The target is sarcosine oxidase subunit gamma from an unclassified Mesorhizobium.

Target sequence: MTDLSHGRTAIRIAGPKAEWVLAKFFAIDFALPAFPIGSGRSTTHHDVFAQIQRTGADQFDIYVFRSFARSFWKALCHASEEVGYEVQ

Starting nanobody (VHH), numbered sequentially along the chain: QVQLVESGGGLVQAGGSLRLSCAVSGRNINDLLMGWFRQAPGKEREFVAGINLRLGFTYVADSAKGRFTISRDNAKNSVYLQMDSLKPEDTALYYCAASHSSSGVFIEIDGDDLYWGQGTQVTVSS

Co-folded model of the target and the binder:
């Protein structure tokens, strides 16, 4: 069995709206009581399988397969621009 | 090439103040999302404050609200972190970060697509 951790790319999202951005993609309660610092979740959105770890109060690491990483990163960046406008 | 140089760290007593500076070269700060992160020994690097100069808003992490203020000086192409009411738990290596993204959050892929300074040490004694 291949260790899937070696074929994954890490994306880090940080900032006070990181939970909001991730919630657009995953049906997970990202609030701190439900997702403590140091904990992780495995989940999917469409064809993107992701392992998500909270590494800080405003920070998450997201591991996705290398082949999906750039397209998912672009999707996160696009969604984060939308959140930035909404909080103004 | 975007380069970030932090300065202004040092040793200060609890309750004191410091102002950190991040001088940016290679790009105008108004085209960037700028921010401050910190890393205490044995801990993950964590977000402290950010400023999106194009959209005109700032963010401060909950642990620093009411105590830290992020600002800019366009003439010096620099951002600042004013740290007041410092506590021993604020002791850390403070990093300036920049992103080309116009977003309100910092998103990196394999440690890429962000620019980082070398860090400046802040030590708060009790």
């Amino acid at each position: 069995m291949t260790d899937l951790s070696h074929g994954r790319t890490a994306i880090r999202i940080a900032g006070p709206k990181a939970e909001w951005v991730l919630a657009k993609f995953f049906a997970i309660d990202f609030a701190l009581p439900a997702f403590p610092i140091g904990s992780g979740r495995s989940t999917t959105h469409h064809d993107v399988f992701a392992q998500i770890q909270r590494t800080g109060a405003d920070q998450f690491d997201i591991y996705v397969f290398r082949s999906f990483a750039r397209s998912f990163w672009k999707a996160l960046c696009h969604a984060s621009e939308e959140v930035g406008y909404e909080v103004q | 090439q975007v380069q970030l140089v932090e300065s202004g760290g040092g040793l200060v007593q609890a309750g004191g103040s410091l102002r950190l500076s991040c001088a940016v070269s290679g790009r105008n700060i108004n085209d960037l999302l700028m921010g401050w992160f910190r890393q205490a020994p044995g801990k993950e690097r964590e977000f402290v404050a950010g400023i999106n100069l194009r959209l005109g808003f700032t963010y401060v992490a909950d642990s620093a609200k009411g105590r830290f203020t992020i600002s800019r000086d366009n003439a010096k192409n620099s951002v600042y972190l004013q740290m007041d009411s410092l506590k021993p738990e604020d002791t850390a290596l403070y990093y300036c970060a920049a992103s080309h993204s116009s977003s309100g959050v910092f998103i990196e892929i394999d440690g890429d697509d962000l620019y980082w300074g070398q860090g400046t040490q802040v030590t708060v004694s009790s």

All structures and binding outcomes here are computed predictions, not measurements.

## Trial 1

Would G56N/Y59R/I107P strengthen the binder's grip? In its CDR2 loop, G56 grazes target Q88 and Y59 rests on target P16. In CDR3, I107 nestles against target I13, L76 and C77, with a backbone hydrogen bond to W73.

Prediction: No, it greatly weakens the modelled grip. No reliable pose emerges. Proline may distort the CDR3 backbone, but the other substitutions could share the blame. The starting sequence remains the working design.

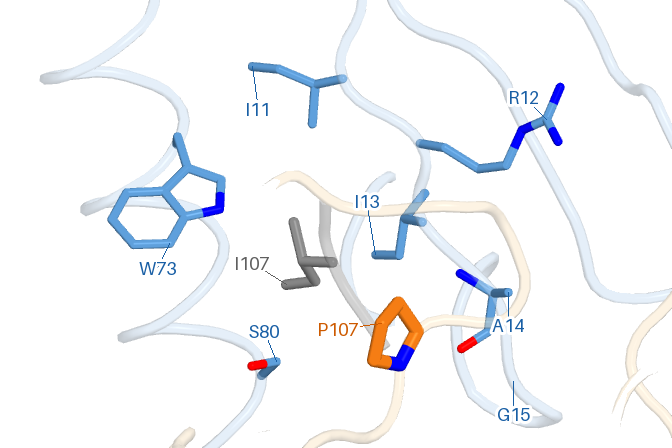
I107P overlaid on the earlier pose near target I11 to G15, W73 and S80, with the old side chain gray, the new one orange and target residues blue. In every panel, a dashed line is a polar contact in that particular model; the text counts only contacts that most of the models share.

## Trial 2

Binder G56 and F57 brush target Q88, while binder S103 lies against target S80 and E81 and hydrogen-bonds to S80. Statement: G56L/F57W/S103A would impair recognition of the target. True?

Prediction: Not true; predicted recognition stays steady. L56 makes no lasting contact, W57 reaches target P16 and V87, and A103 keeps only target E81. The serine's hydrogen bond seems dispensable, unless the new packing offsets its loss. The substitutions are not kept.

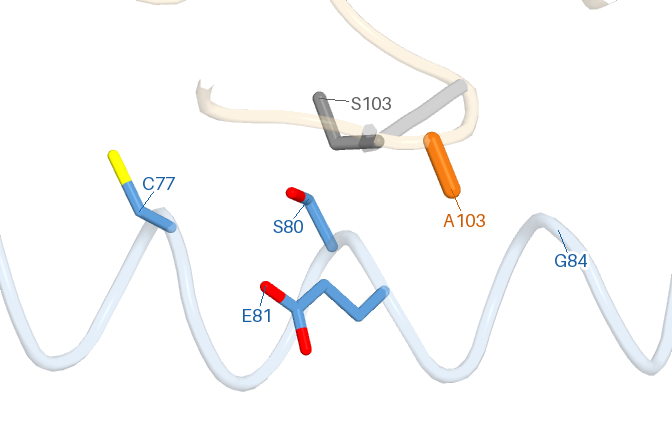
S103A beside target C77, S80, E81 and G84.

## Trial 3

Is S101Y/F106L/E108V bad news for binding? In CDR3, S101 skims target E81, while F106 and E108 form backbone-to-backbone hydrogen bonds with target A14 and R12, respectively. E108 also leans against R12.

Prediction: Yes, predicted binding suffers badly, and the variant is dropped. It cannot be placed with confidence. Losing a negative charge beside target R12, or unsettling the pairing with that strand, could explain this.

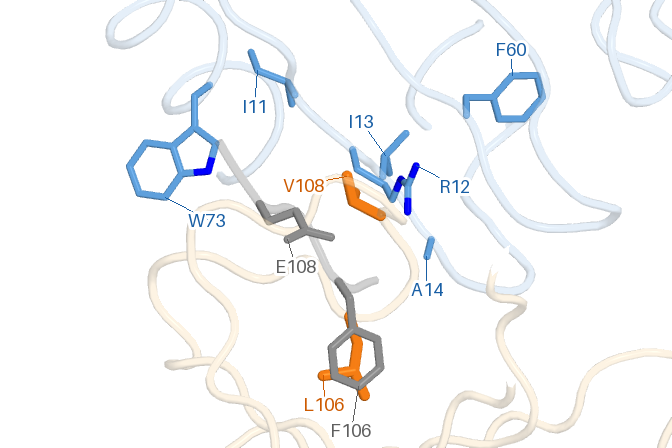
E108V and F106L overlaid on the earlier pose near target I11 to A14, F60 and W73.

## Trial 4

For binding, is R54G/D113L an upgrade or a downgrade? R54 in CDR2 grazes target Y85. D113 in CDR3 forms a salt bridge with R70 and touches W73, both on a target helix.

Prediction: A downgrade in computed binding, so it is not kept. G54 has no stable contact, and L113 retains target W73 but loses the salt bridge. Binder G104 gains a backbone hydrogen bond with target S80, while binder V105 leaves target G15. The missing charge pair is the likeliest cost, though R54G may contribute.

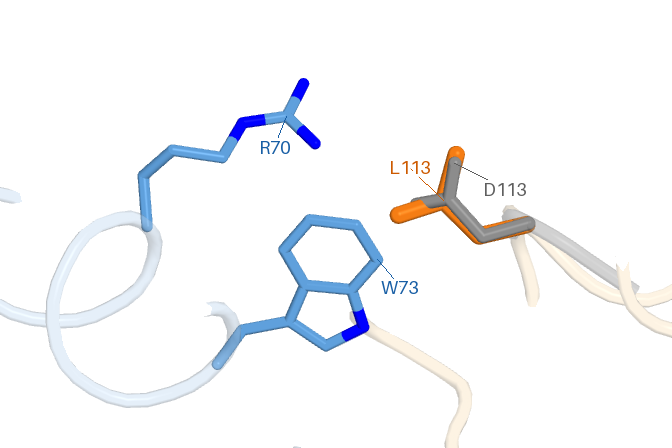
D113L beside target R70 and W73.

## Trial 5

Would you call F57Y/E108S a gain or a loss for binding? Binder F57 lightly touches target Q88, and binder E108 lies against target R12, their backbones hydrogen-bonded.

Prediction: Seemingly a large loss in modelled binding. No dependable pose appears, and the working design stands. Serine can make the same backbone bond, so the glutamate side chain may matter, although F57Y cannot be cleared.

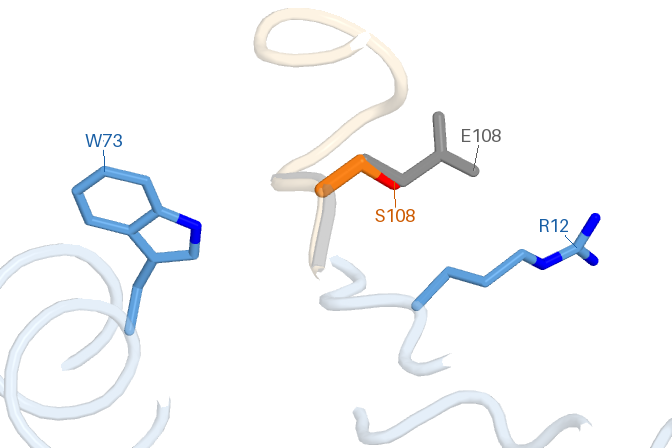
E108S with target R12 and W73.

## Trial 6

Would F57K/S101F strengthen the binder's grip? Both positions make only glancing contact, binder F57 with target Q88 and binder S101 with target E81.

Prediction: Yes, it strengthens predicted binding. K57 merely brushes target V87 and Q88, but F101 settles against target W73 and C77, and binder V105 gains target A18. Covering hydrophobic helix surface with a ring plausibly helps, though neither substitution is tested alone. Both enter the working design.

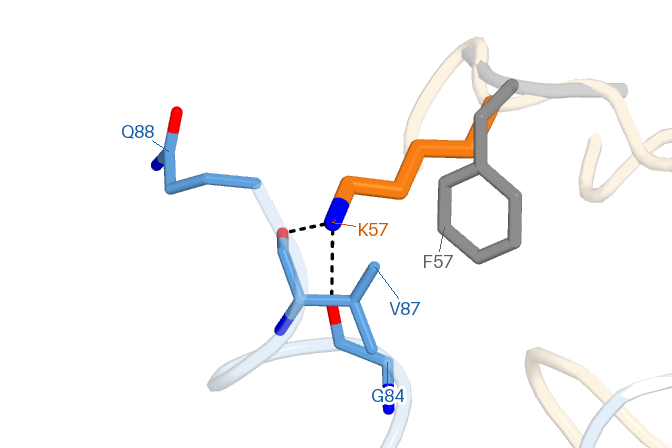
F57K near target G84, V87 and Q88.

## Trial 7

Binder Y59 rests on P16 in a target loop, and binder S102 skims target S80. Statement: Y59R/S102A would impair recognition. True?

Prediction: True, recognition is expected to be severely impaired. The variant finds no convincing pose and is discarded. Y59R also appears in trial 1, which suggests that arginine is a poor replacement for an aromatic ring against proline.

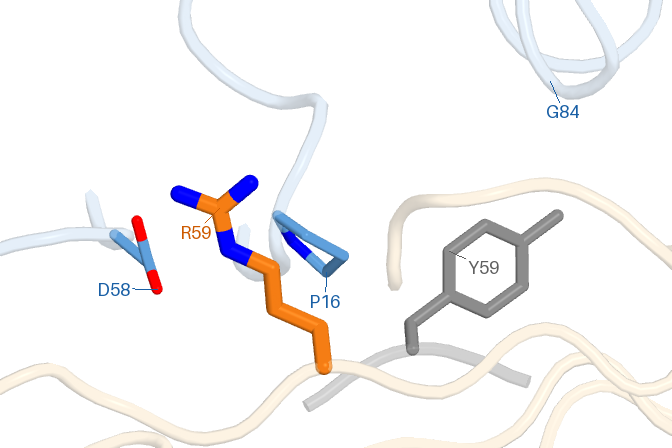
Y59R near target P16, D58 and G84.

## Trial 8

Is R54V/Y59E bad news for binding? Both sit in CDR2, where R54 just reaches target Y85 and Y59 covers target P16.

Prediction: Yes, computed binding suffers heavily, with no trustworthy pose. Both charges at binder position 59 now accompany large losses, so the missing ring may matter more than the sign of the charge. The working design is unchanged.

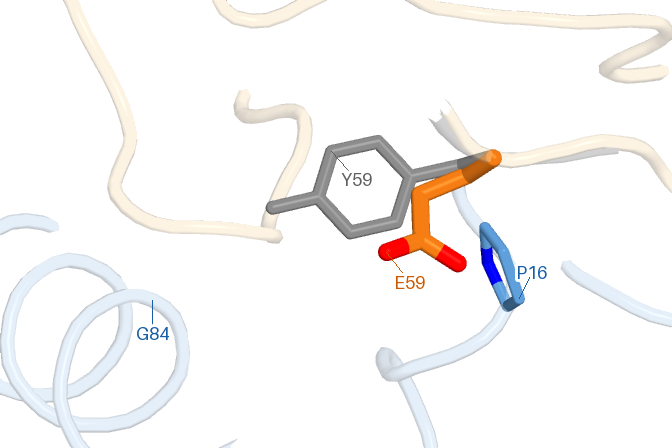
Y59E overlaid on the earlier pose near target P16 and G84.

## Trial 9

Is G104I/I109W/D112E, all in CDR3, an upgrade or a downgrade? G104 grazes target G15, P16, K17 and S80. I109 fits between target strand residues T9 and I11 and helix residues A69, R70 and W73. D112 has no regular partner.

Prediction: A steep downgrade in predicted binding, and it is set aside. No reliable pose emerges. Tryptophan may overfill the space that isoleucine occupies, and replacing glycine may restrict how the loop bends.

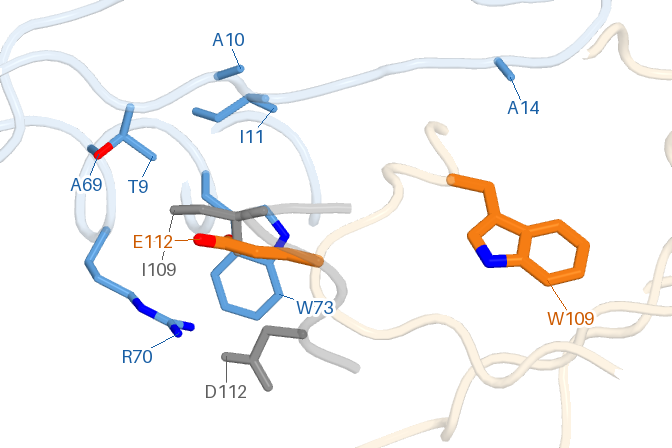
I109W and D112E overlaid on the earlier pose, with target residues including T9, I11, A69, R70 and W73.

## Trial 10

In your view, is K57Y/E108Q a gain or a loss? Binder K57 brushes target V87 and Q88, and binder E108 pairs its backbone with that of target R12.

Prediction: Seemingly a large loss in computed binding, with the binder's placement uncertain. Glutamine keeps roughly glutamate's shape without its charge, hinting that attraction to target R12 matters. However, tyrosine at binder position 57 is also present, as in trial 5. Neither substitution is kept.

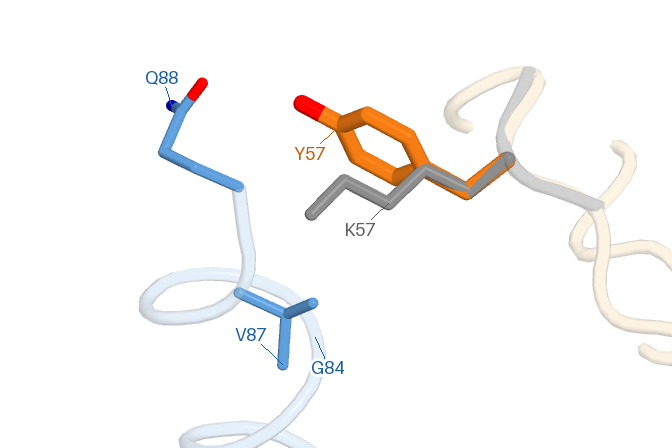
K57Y overlaid on the earlier pose near target G84, V87 and Q88.

## Trial 11

Would N30S/L53R/D112L strengthen the binder's grip? N30 in CDR1, L53 in CDR2 and D112 in CDR3 all lack consistent contact with the target.

Prediction: Yes, it greatly strengthens predicted binding. S30 and L112 still have no steady partner, and R53 only grazes target E81. Binder S102 takes over contact with target C77 from binder F101, binder S103 gains a backbone hydrogen bond to target S80, and binder V105 leaves target A18.

These small shifts do not explain so large a gain. Attraction to target E81 or a better-settled CDR3 may contribute. All three substitutions join the working design.

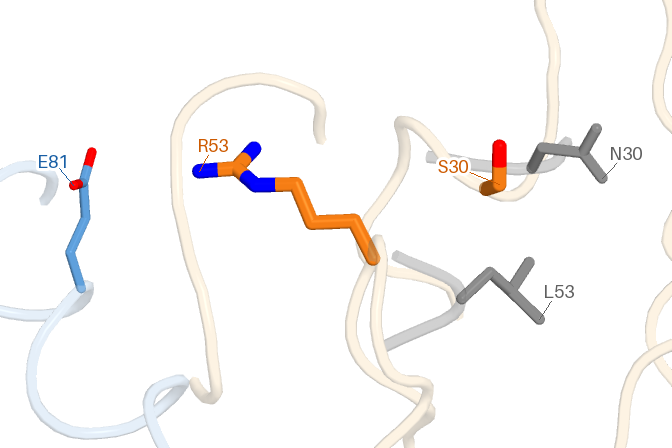
L53R and N30S, shown with target E81.

## Trial 12

Binder N28 and I29 lie in CDR1 and make no lasting target contact. Statement: N28T/I29V would impair recognition. True?

Prediction: Not true; modelled recognition holds steady. T28 and V29 likewise find no regular partner, probably because they lie outside the interface. The working design stays as it is.

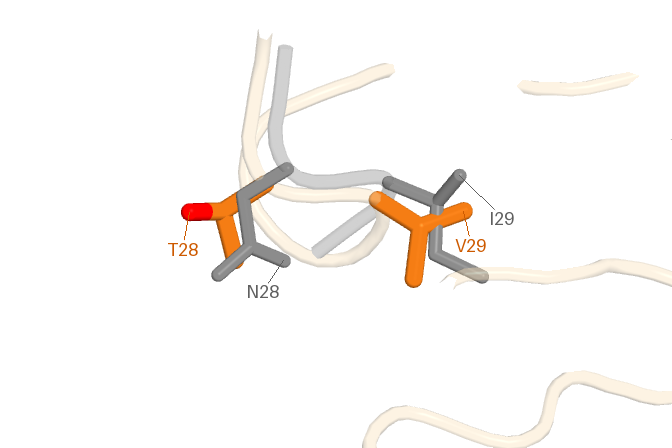
N28T and I29V, with no target residue close enough to draw.

## Trial 13

Is Y59F/F101L/S103T bad news for binding? Binder Y59 now touches target P16, K17 and V83 and hydrogen-bonds to the V83 backbone. Binder F101 rests on target W73. Binder S103 touches target E81 and has a backbone hydrogen bond to S80.

Prediction: No, it is neutral news for predicted binding. F59 keeps only target P16, while L101 and T103 preserve their predecessors' contacts. Binder K57 gains packing and a hydrogen bond with target Q88, and binder S102 loses target C77. A ring at 59 and a hydrophobic side chain at 101 may be enough, though the new contacts could mask a cost. Nothing is carried forward.

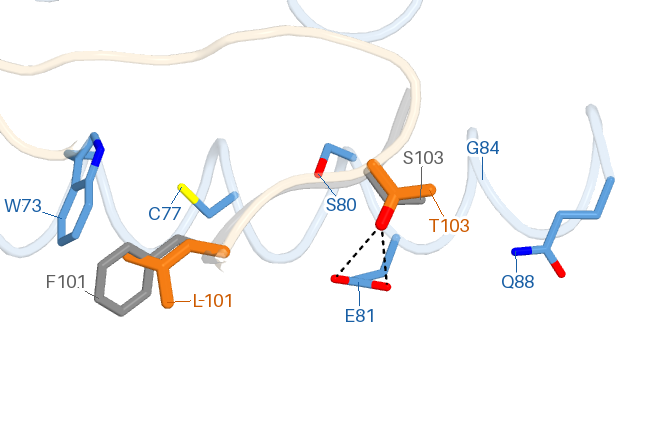
S103T and F101L, with target residues including W73, C77, S80 and E81.

## Trial 14

Is F106Y/I107R an upgrade or a downgrade? Binder F106 pairs its backbone with target A14. Binder I107 sits among target I13, W73, L76 and C77, with a backbone hydrogen bond to W73.

Prediction: A severe downgrade in expected binding. The variant has no credible pose and is dropped. Arginine probably brings an unwelcome charge into a hydrophobic patch, although F106Y may also cost something.

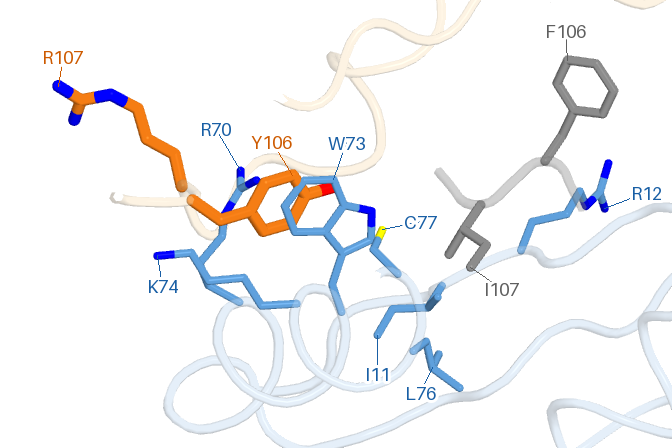
I107R and F106Y overlaid on the earlier pose, with target residues including I11, W73, L76 and C77.

## Trial 15

Would you judge Y59H/G104R/D110E a gain or a loss? Binder Y59 contacts target P16, K17 and V83, hydrogen-bonding to the last, and binder G104 skims that same V83. Binder D110 touches target T9 and hydrogen-bonds to the A10 backbone through both its backbone and its side chain.

Prediction: Seemingly a heavy loss in modelled binding, with no dependable pose. Glutamate may overreach target A10, arginine may crowd the loop, and histidine offers a smaller, more polar ring. These effects cannot be separated, and the working design stands.

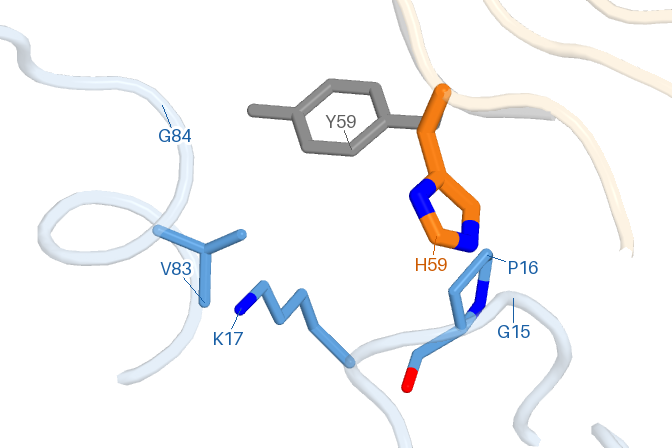
Y59H overlaid on the earlier pose near target G15, P16, K17, V83 and G84.

## Trial 16

Would K57N/G104V/E108Y strengthen the binder's grip? Binder K57 brushes target V83 and E86, and binder G104 grazes target V83. Binder E108 lies against target R12 and pairs with its backbone.

Prediction: No, it sharply weakens the computed grip, and the variant is discarded. Its placement is unresolved. Every replacement of binder G104 or E108 accompanies a large loss, which suggests roles for flexibility and charge, though neither is changed alone.

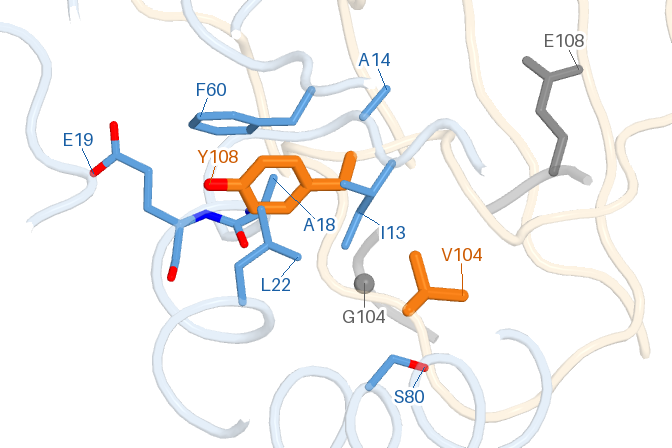
E108Y and G104V overlaid on the earlier pose, with target residues including I13, A14, A18 and S80.

## Trial 17

Binder F106 and D110 pair their backbones with target A14 and A10, respectively. D110 also touches target T9 and bonds to A10 through its side chain. Statement: F106L/D110G would impair recognition. True?

Prediction: True, predicted recognition is badly impaired, and no reliable pose emerges. Glycine cannot supply the side-chain bond and may loosen the paired segment. F106L, shared with trial 3, could also be responsible. Neither is kept.

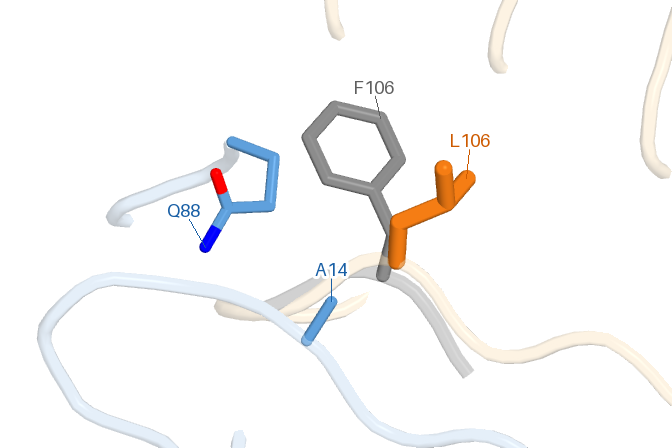
F106L with target A14 and Q88.

## Trial 18

Is R53L/F101S/L114V bad news for binding? Binder R53 grazes target E81 and binder F101 rests on target W73; both return to their starting residues. L114 in CDR3 has no stable target contact.

Prediction: Yes, modelled binding suffers greatly, and the pose shifts. L53 has no steady partner, S101 skims target G15 and P16, and V114 brushes target R12 and Q59. Binder V105 regains target A18, but binder S102 and D110 lose their packing against target C77 and T9, respectively, and binder S103 loses its backbone bond to target S80. Undoing parts of two earlier gains plausibly explains this, though L114V may contribute. The working design is retained.

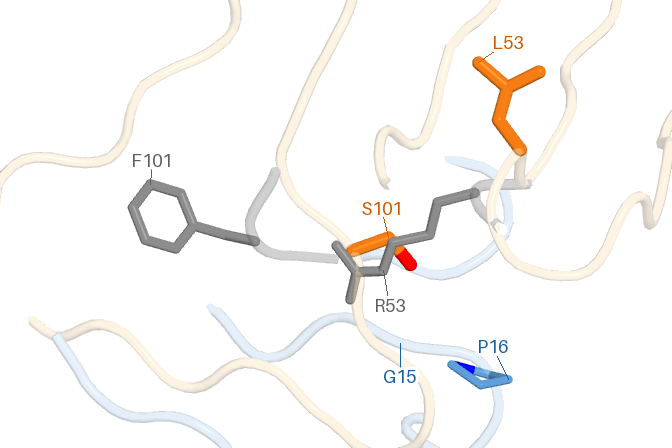
F101S and R53L, with the old binder overlaid on the new pose near target G15 and P16.

## The best design

The best design carries F57K/S101F from trial 6 and N30S/L53R/D112L from trial 11. It is predicted to bind far better than the start, and its interface is modelled with confidence.

Final sequence: QVQLVESGGGLVQAGGSLRLSCAVSGRNISDLLMGWFRQAPGKEREFVAGINRRLGKTYVADSAKGRFTISRDNAKNSVYLQMDSLKPEDTALYYCAASHFSSGVFIEIDGLDLYWGQGTQVTVSS

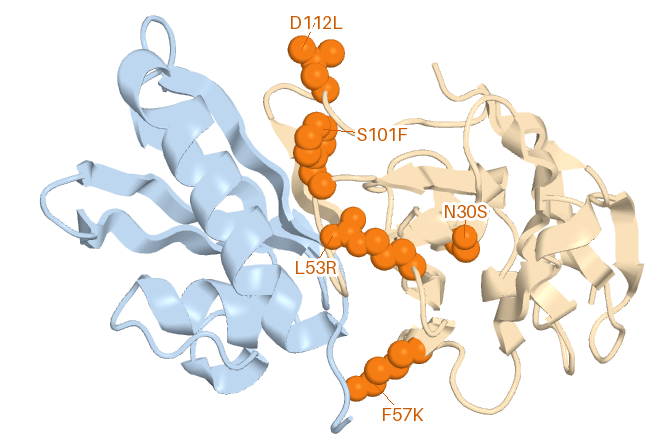
The whole final complex, with the target pale blue, the binder pale orange and side chains that differ from the start as orange spheres.

## What this target wants

The predictions favor a CDR3 that runs along the target's strand, with binder F106, E108 and D110 pairing with target A14, R12 and A10. Between them, binder I107 and I109 supply medium-sized hydrophobic side chains where that strand meets a helix. Acidic residues appear to suit the target's arginines: binder E44 and E108 at R12, and binder D113 at R70.

Around this core, the predictions favor tyrosine or phenylalanine at binder position 59 against target P16, phenylalanine or leucine at binder position 101 against target W73, and glycine at binder position 104. Framework F37 and F47 cover target A14 to P16 but are untested. N30S/L53R/D112L is favored as a set, despite little direct contact.

The predictions argue against charge at binder position 59, proline or arginine at 107, tryptophan at 109, and replacing G104, F106, E108, D110 or D113. Since every trial combines substitutions, these preferences remain inferences. Both predicted gains come from changing positions with little or no target contact while leaving the core intact.